Substitutions in a nanobody against an HxlR family regulator from Crossiella

The nanobody covers a surface formed by a helix, neighboring strands and adjoining loops of its target, a DNA-binding HxlR family transcriptional regulator from Crossiella. The surface mixes hydrophobic side chains with charged ones, most of them basic.

Target sequence: MGNRIDWLGIYRTTRQLHTEWSTAVLAALYGGPLRYMVLRRTMQDGDLAQGKILHDSVLNKTLQILLSEGLIWRKDMTIGMQSIVCYGLTDTAVDLIDRLNTAVPRASERVAR

Starting binder sequence: QVQLVQSGGGLVQAGGSLRLSCAASVRISIINDLGWYRQAPGKQRELVADILNGRYIDYADSGKGRFTISRDNAKNTVYLQMNRLKPEDTAVYYCHAAIFSEDVYDAWGQGTQVTVSS

Backbone model:
Amino acid sequence: MGNRIDWLGIYRTTRQLHTEWSTAVLAALYGGPLRYMVLRRTMQDGDLAQGKILHDSVLNKTLQILLSEGLIWRKDMTIGMQSIVCYGLTDTAVDLIDRLNTAVPRASERVAR
Amino acid sequence: QVQLVQSGGGLVQAGGSLRLSCAASVRISIINDLGWYRQAPGKQRELVADILNGRYIDYADSGKGRFTISRDNAKNTVYLQMNRLKPEDTAVYYCHAAIFSEDVYDAWGQGTQVTVSS
Repeated sequence: MGNRIDWLGIYRTTRQLHTEWSTAVLAALYGGPLRYMVLRRTMQDGDLAQGKILHDSVLNKTLQILLSEGLIWRKDMTIGMQSIVCYGLTDTAVDLIDRLNTAVPRASERVAR
Repeated sequence: QVQLVQSGGGLVQAGGSLRLSCAASVRISIINDLGWYRQAPGKQRELVADILNGRYIDYADSGKGRFTISRDNAKNTVYLQMNRLKPEDTAVYYCHAAIFSEDVYDAWGQGTQVTVSS
């Protein structure tokens, strides 16, 4: 009835987020849409990079996965006489992030590594 | 929807300095791409400097070391400080802003002439 657990939804969600850079893309886009170059620099400069180098081939593959999962959108446009590609979160992704954030224990409650 | 009003510019001797100003009709903190372009007669408009998402500043090689882009959030204004001007810097200078949302759009300022005499 109303208490049934959606195991298929849980499975799809956990699968979508286990790639190394997927969460970093979502985190970078949470504040709003970004052009490709800013997205890449934001991800490389952020805490989720953990000192690793982000290669364009890895980023492009990650973006294709997130597009196919309906978590991000892509828009080709001309800005300032340049052709650019812009990415943003879908409403599905924003909702997913907000729900996951309520499930994450607060930092003071986590066991230190 | 963003309106950009430029000021500054004019005639200056080589080696001189100018500061261009561009006032935005919205808070510049919400502008994704904010920058300066120039167009010399018979040439294509080219990027001079930009500030992307308030963080990433880039300069074209032609003005690197001589030009400085900056902004004043309280005045909703972006500046281009141009030092050690050369005759080849003679062009119409345009400010440019883009806001990324569901309906991404951009706007250009009206243009300001900079003329550098030898």

Numbering is sequential along each chain, not by an antibody scheme. All structures are computed, and every binding outcome is a prediction drawn from the modeled interface rather than a measurement.

In the starting complex, binder Asp33 in CDR1 forms a salt bridge with target Arg35. CDR2 lies along the target helix, while binder Phe100 in CDR3 rests between a target loop and strand. Binder framework residues Tyr37 and Trp108 meet the target loop around Gly80. Each design is made from the best design so far, initially this one.

Design 1. The substitutions Asp33 to Glu in CDR1 and Phe100 to Leu in CDR3 are predicted to weaken binding greatly. Beforehand, Asp33 pairs with target Arg35, and Phe100 contacts target Pro33, Leu34, Arg35, Ile84 and Cys86. The variant cannot be placed reliably, so its contacts are unknown. A longer acid may misalign the salt bridge, and leucine may cover too little of the ring's site.

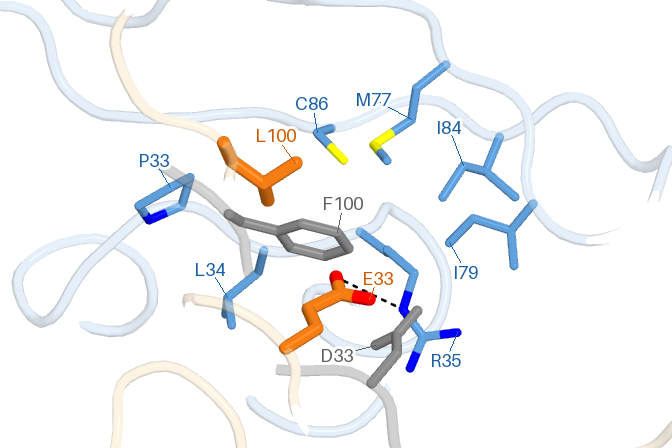
Binder Asp33 to Glu and Phe100 to Leu near target Pro33, Arg35 and Ile84, with old side chains gray, new ones orange and target residues blue. Dashes in these pictures mark polar contacts in a single prediction; the text goes by what most predictions agree on, which may be fewer bonds.

Design 2. With Leu52 to Phe and Asn53 to Tyr in CDR2, the binder is predicted to hold the target far less firmly. Both original residues lie against target Val38, and Leu52 also meets target Arg35. No dependable pose emerges, but two aromatic rings may crowd this part of the helix.

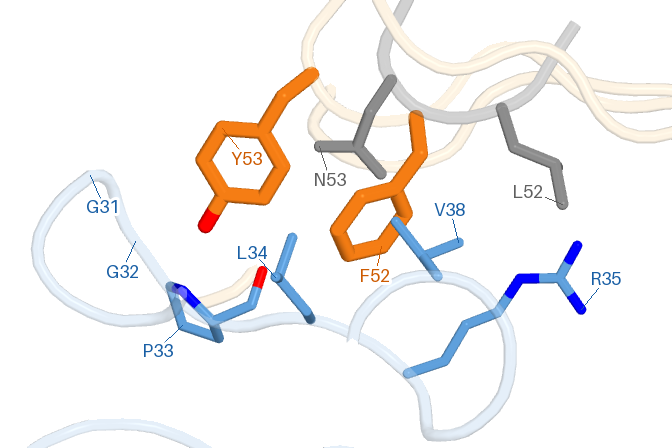
Binder Leu52 to Phe and Asn53 to Tyr near target Leu34, Arg35 and Val38.

Design 3. Against the target, the form with Leu52 to Gly and Tyr56 to Gln in CDR2 is predicted to perform far worse than the best design so far. Tyr56 originally rests on target Val38 and Arg41 and hydrogen-bonds to target Asp45. The new arrangement is uncertain, although removing both the ring and the leucine side chain plausibly leaves the helix poorly covered.

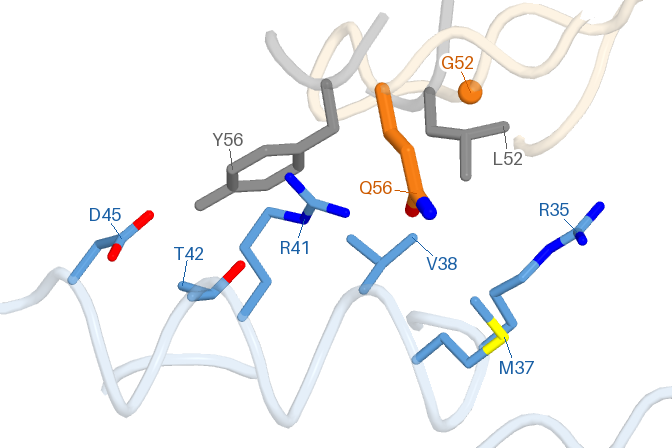
Binder Leu52 to Gly and Tyr56 to Gln near target Val38, Arg41 and Asp45.

Design 4. Asn53 to Glu in CDR2 and Asp106 to Gln in CDR3 leave predicted binding about as it is. Glu53 keeps contact with target Val38 and adds Leu34. Whereas Asp106 only grazes target Gly80, Gln106 hydrogen-bonds to the target backbone at Thr78 and Gly80 and touches Ile79. Binder Phe100, however, loses target Arg35 and Ile84, so gains and losses may cancel. The pair is not carried forward.

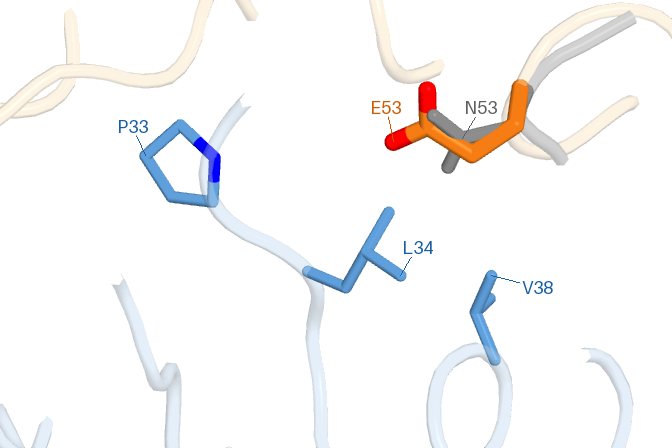
Binder Asn53 to Glu near target Pro33, Leu34 and Val38.

Design 5. With Leu52 to Val in CDR2 and Ser101 to Pro in CDR3, the binder is expected to grip the target much less firmly. Ser101 originally just brushes target Pro33 and Trp73, and the variant has no reliable pose. Valine may fall short of target Arg35 and Val38, or proline may distort the loop beside binder Phe100.

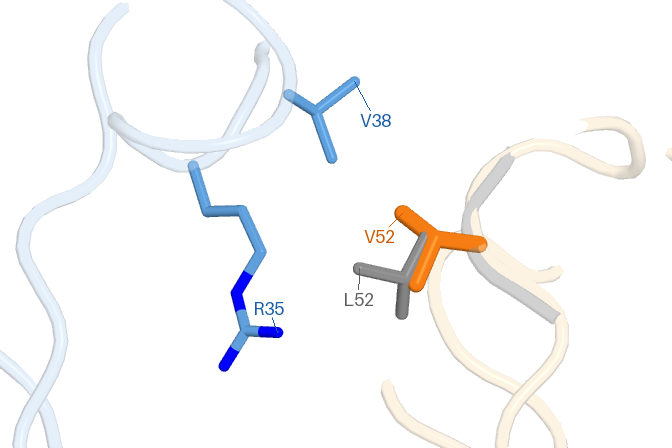
Binder Leu52 to Val, laid onto the earlier design's pose, near target Arg35 and Val38.

Design 6. The form with Asp33 to Glu and Phe100 to His is predicted to perform far worse than the best design so far. Its contacts cannot be assigned. Histidine is smaller and more polar than phenylalanine and may suit the patch around target Leu34 poorly. Because Glu33 also occurs in design 1, a disturbed salt bridge to target Arg35 could underlie both results.

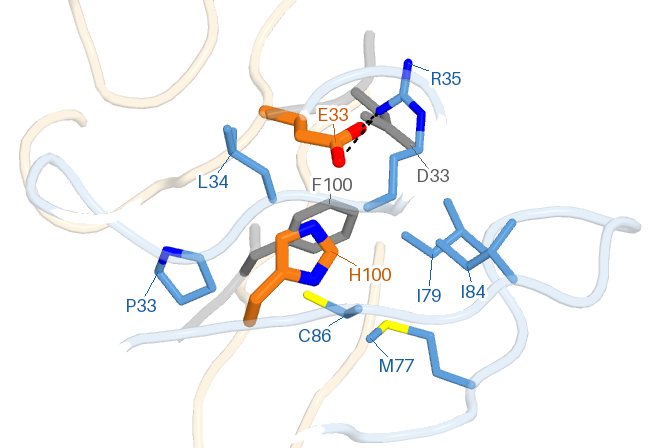
Binder Asp33 to Glu and Phe100 to His near target Leu34, Arg35 and Cys86.

Design 7. The CDR3 substitutions Ala98 to Leu and Asp106 to Gln are predicted to strengthen binding. Ala98 scarcely reaches target Ile79, whereas Leu98 lies against target Arg35 and Met77. Gln106 also meets target Met77 and hydrogen-bonds to the backbone of Thr78. Elsewhere, binder Tyr56 gains a bond to the backbone of target Arg41, while binder Phe100 loses target Arg35 and Ile84. Fuller coverage of the strand may explain the gain, though neither substitution is isolated. Both are carried forward.

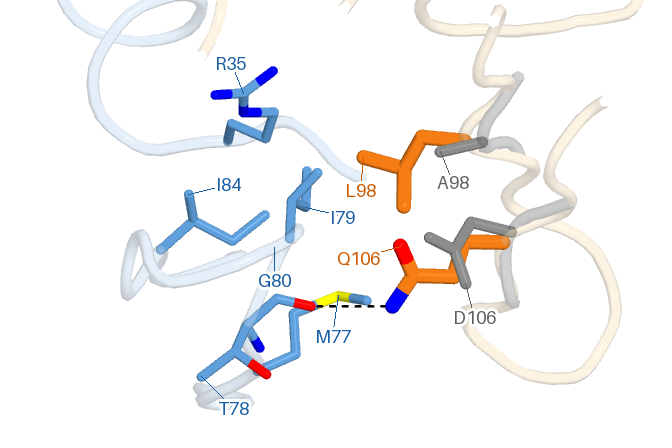
Binder Ala98 to Leu and Asp106 to Gln near target Arg35, Met77 and Thr78.

Design 8. With Asp58 to Asn in CDR2 and Phe100 to Tyr, the binder is predicted to hold the target less firmly. The salt bridge from Asp58 to target Arg41 becomes a hydrogen bond, and binder Tyr56 loses its bond to that arginine's backbone. Tyr100 keeps the ring contacts and adds a hydrogen bond to the backbone of target Arg35. This may not repay the cost of burying a hydroxyl or the losses along the helix.

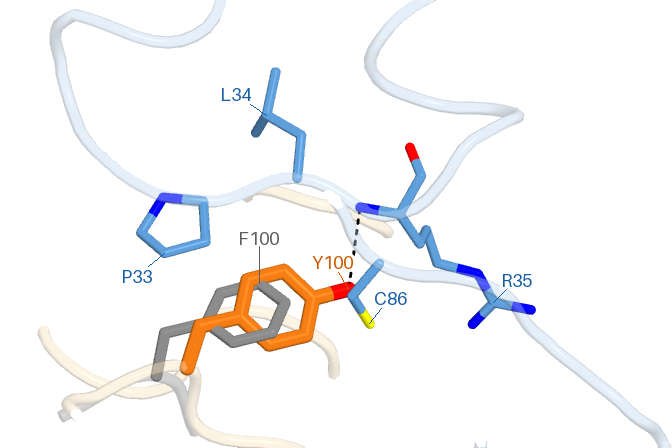
Binder Phe100 to Tyr near target Pro33, Leu34, Arg35 and Cys86.

Design 9. Against the target, the form with Val104 to Pro in CDR3 is predicted to outperform the best design so far. Proline retains valine's contacts with target Lys75 and Met77 but not Trp73, and binder Asp103 loses a salt bridge to target Lys75. In exchange, binder Asn32 hydrogen-bonds to the backbone of target Pro33, and binder Leu52 and Phe100 settle against target Arg35. Proline restricts the backbone and may hold CDR3 in a shape that seats the wider interface better. It is carried forward.

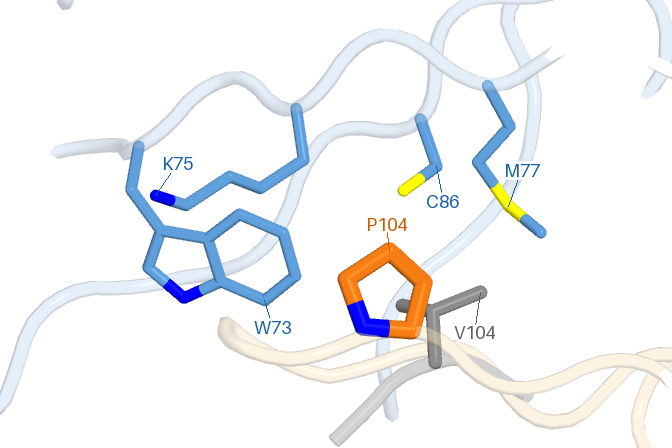
Binder Val104 to Pro near target Trp73, Lys75 and Met77.

Design 10. The CDR2 substitutions Leu52 to Arg and Tyr56 to Ile weaken predicted binding. Arg52 loses target Val38 and brings a positive charge close to target Arg35, where repulsion is likely. Ile56 still touches target Val38 and Arg41 but cannot hydrogen-bond to Asp45. The salt bridge from binder Asp58 to target Arg41 also disappears.

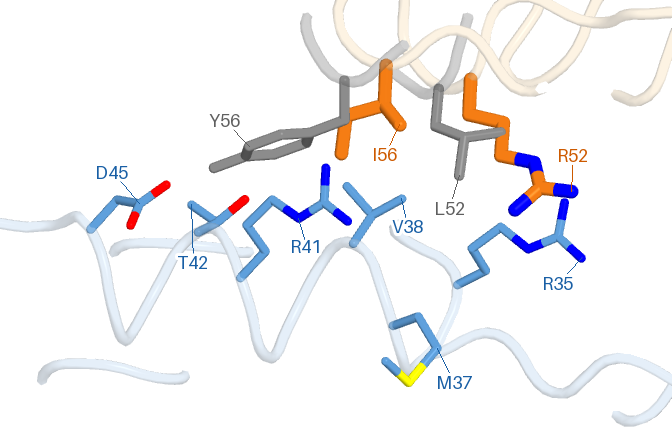
Binder Leu52 to Arg and Tyr56 to Ile near target Arg35, Val38 and Asp45.

Design 11. With Asn53 to Glu alone, the binder is expected to hold the target less firmly. Both side chains lie against target Leu34 and Val38, so the contacts do not explain the result. One possibility is that a charge is costly to place beside these nonpolar residues.

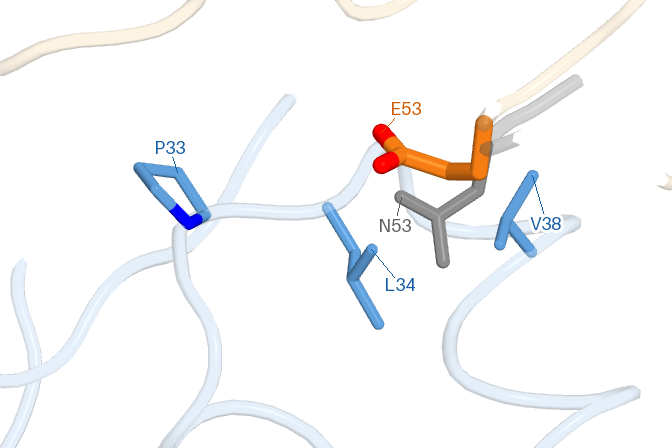
Binder Asn53 to Glu beside target Leu34 and Val38.

Design 12. The form with Asp58 to Gln in CDR2 and His96 to Val in CDR3 is predicted to perform better than the best design so far. Position 58 trades its salt bridge with target Arg41 for contact with Met37, and Val96 keeps histidine's contact with target Ile79. Binder Leu52 also reaches target Met37, although binder Leu98 leaves target Met77. New hydrogen bonds join binder Tyr37 to target Gln82 and binder Arg55 to target Thr42. These scattered gains appear to outweigh the lost charge pair, and both substitutions are carried forward.

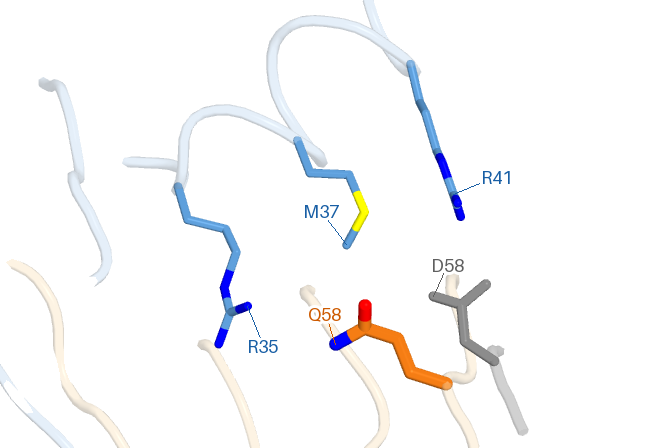
Binder Asp58 to Gln near target Arg35, Met37 and Arg41.

Design 13. Asp33 to Trp in CDR1 and Tyr105 to Ile in CDR3 are predicted to weaken binding greatly. Trp33 reaches target Ile79 and Ile84 but gives up the salt bridge to Arg35, and binder Asn32 loses its bond to the target backbone. Position 105 goes from grazing target Met77 to having no stable contact. The lost polar interactions in CDR1 seem the likelier cause.

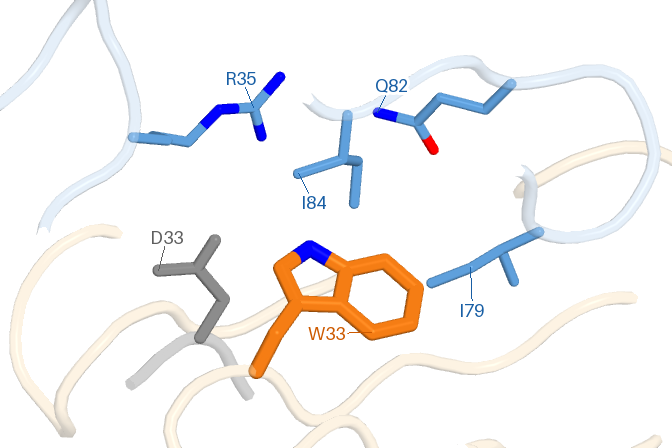
Binder Asp33 to Trp near target Arg35, Ile79 and Ile84.

Design 14. With Asp50 to Trp in CDR2 and Ser101 to Trp in CDR3, the binder is predicted to hold the target less firmly. Both original residues make only marginal contact. Trp50 lies against target Arg35 and Ile79, while Trp101 merely brushes target Pro33. Binder Tyr37 loses its bond to target Gln82, and binder Gln58 leaves target Met37, suggesting that the added bulk displaces useful contacts.

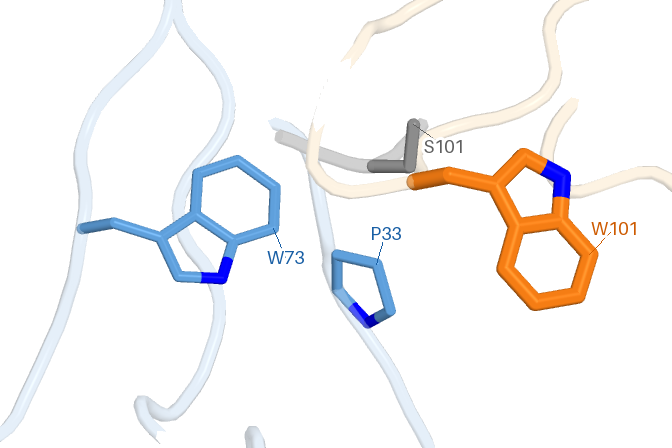
Binder Ser101 to Trp near target Pro33 and Trp73.

Design 15. Against the target, the form with Asp33 to Pro and Phe100 to Leu is predicted to fare far worse than the best design so far. Binder Pro33 touches target Arg35 but cannot pair with its charge, and Leu100 lacks the ring's contacts with target Arg35 and Ile84. Hydrogen bonds from binder Asn32 and Arg55 also vanish. Both substitutions plausibly loosen the fit around the same target arginine.

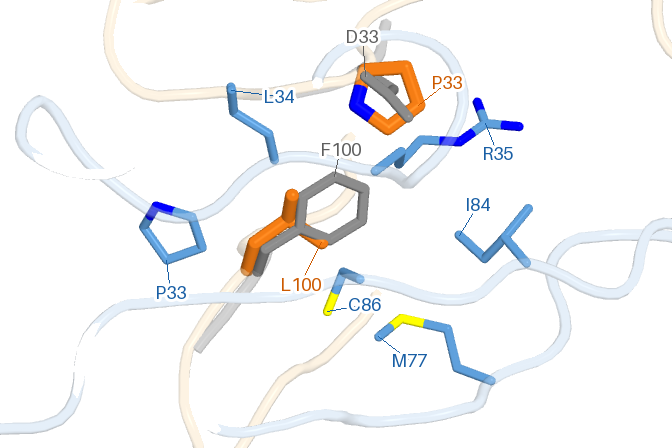
Binder Asp33 to Pro and Phe100 to Leu near target Arg35, Ile84 and Cys86.

Design 16. The CDR3 substitutions Leu98 to Val and Phe100 to Val weaken predicted binding. Val98 keeps target Ile79 and adds Met77, but Val100 loses target Arg35, Met77 and Ile84, and binder Val96 parts from target Ile79. Valine is probably too short to span the loop and strands as phenylalanine does.

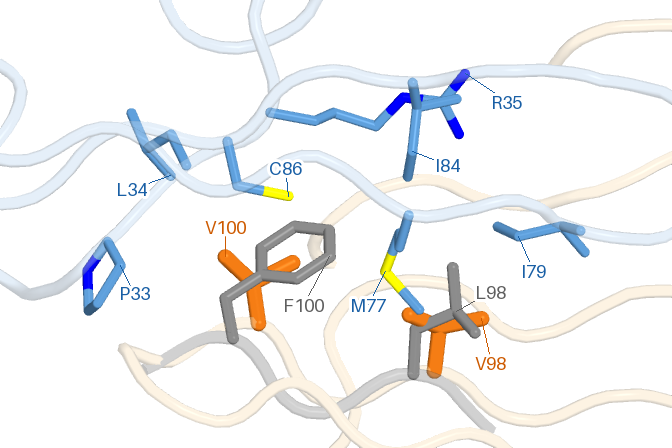
Binder Leu98 to Val and Phe100 to Val near target Met77, Ile79 and Ile84.

Design 17. With Asn53 to Arg and Tyr56 to Val, the binder is expected to grip the target less firmly. Arg53 retains target Leu34 and Val56 retains target Arg41, but both lose target Val38. Hydrogen bonds to target Asp45, Thr42 and Gln82 also disappear. Poorer coverage of the helix is a likely explanation.

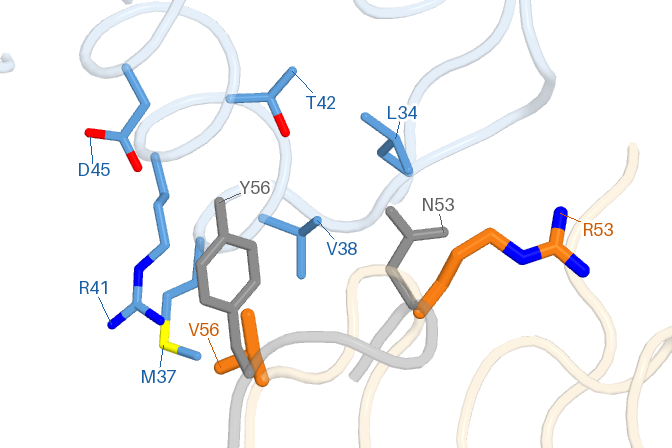
Binder Asn53 to Arg and Tyr56 to Val near target Val38, Arg41 and Asp45.

Design 18. The form with Asn53 to Leu and Gln58 to Tyr is predicted to perform worse than the best design so far. Leu53 still meets target Leu34 and Val38, and Tyr58 still meets target Met37, so the more hydrophobic side chains find no new partners. The penalty may be indirect, as binder Arg55 loses its bond to target Thr42 and binder Phe100 leaves target Ile84.

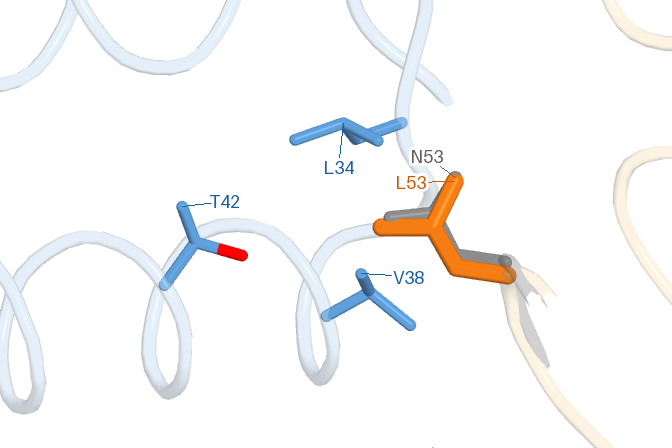
Binder Asn53 to Leu near target Leu34, Val38 and Thr42.

Design 19. Leu52 to Ile in CDR2 and Ser101 to Asp in CDR3 are predicted to weaken binding greatly. Ile52 keeps target Arg35 and Met37 but loses Val38, while Asp101 remains peripheral. Binder Gln58 and Phe100 lose target Met37 and Ile84, respectively. Branching nearer the backbone may fit poorly at position 52, although a cost from the new charge cannot be excluded.

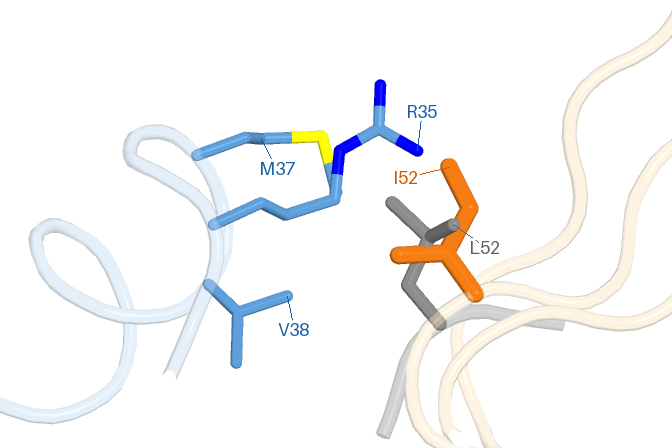
Binder Leu52 to Ile near target Arg35, Met37 and Val38.

The best design overall is design 12, which carries Asp58 to Gln, His96 to Val, Ala98 to Leu, Val104 to Pro and Asp106 to Gln. It is predicted to bind far better than the starting nanobody, and its interface is modeled with confidence.

Final binder sequence: QVQLVQSGGGLVQAGGSLRLSCAASVRISIINDLGWYRQAPGKQRELVADILNGRYIQYADSGKGRFTISRDNAKNTVYLQMNRLKPEDTAVYYCVALIFSEDPYQAWGQGTQVTVSS

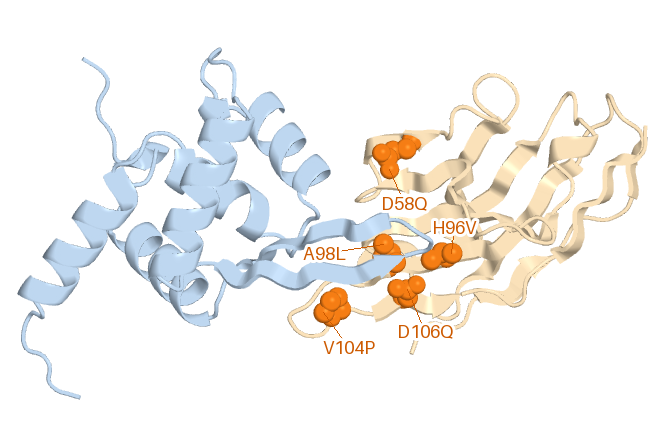
The final complex, with the target pale blue, the binder pale orange and side chains that differ from the start shown as orange spheres.

The predictions favor a binder that surrounds target Arg35 with a short acid at position 33, leucine at 52 and phenylalanine at 100. Along the helix, they favor binder Tyr56, which covers target Val38 and Arg41 and bonds to Asp45, together with neutral amides at binder positions 53 and 58. Facing target Lys75 to Ile79, they favor aliphatic side chains at binder positions 96 and 98, proline at 104, and a glutamine at 106 that reaches the target backbone. Among the retained substitutions, only the proline is supported on its own.

The predictions disfavor removing or lengthening the acid at binder position 33, adding positive charge or altering the shape at 52, placing a charge at 53, shrinking the rings at 56 and 100, and adding tryptophans at 50 and 101. Most of these cautions rest on paired substitutions, so the share of each position remains an inference.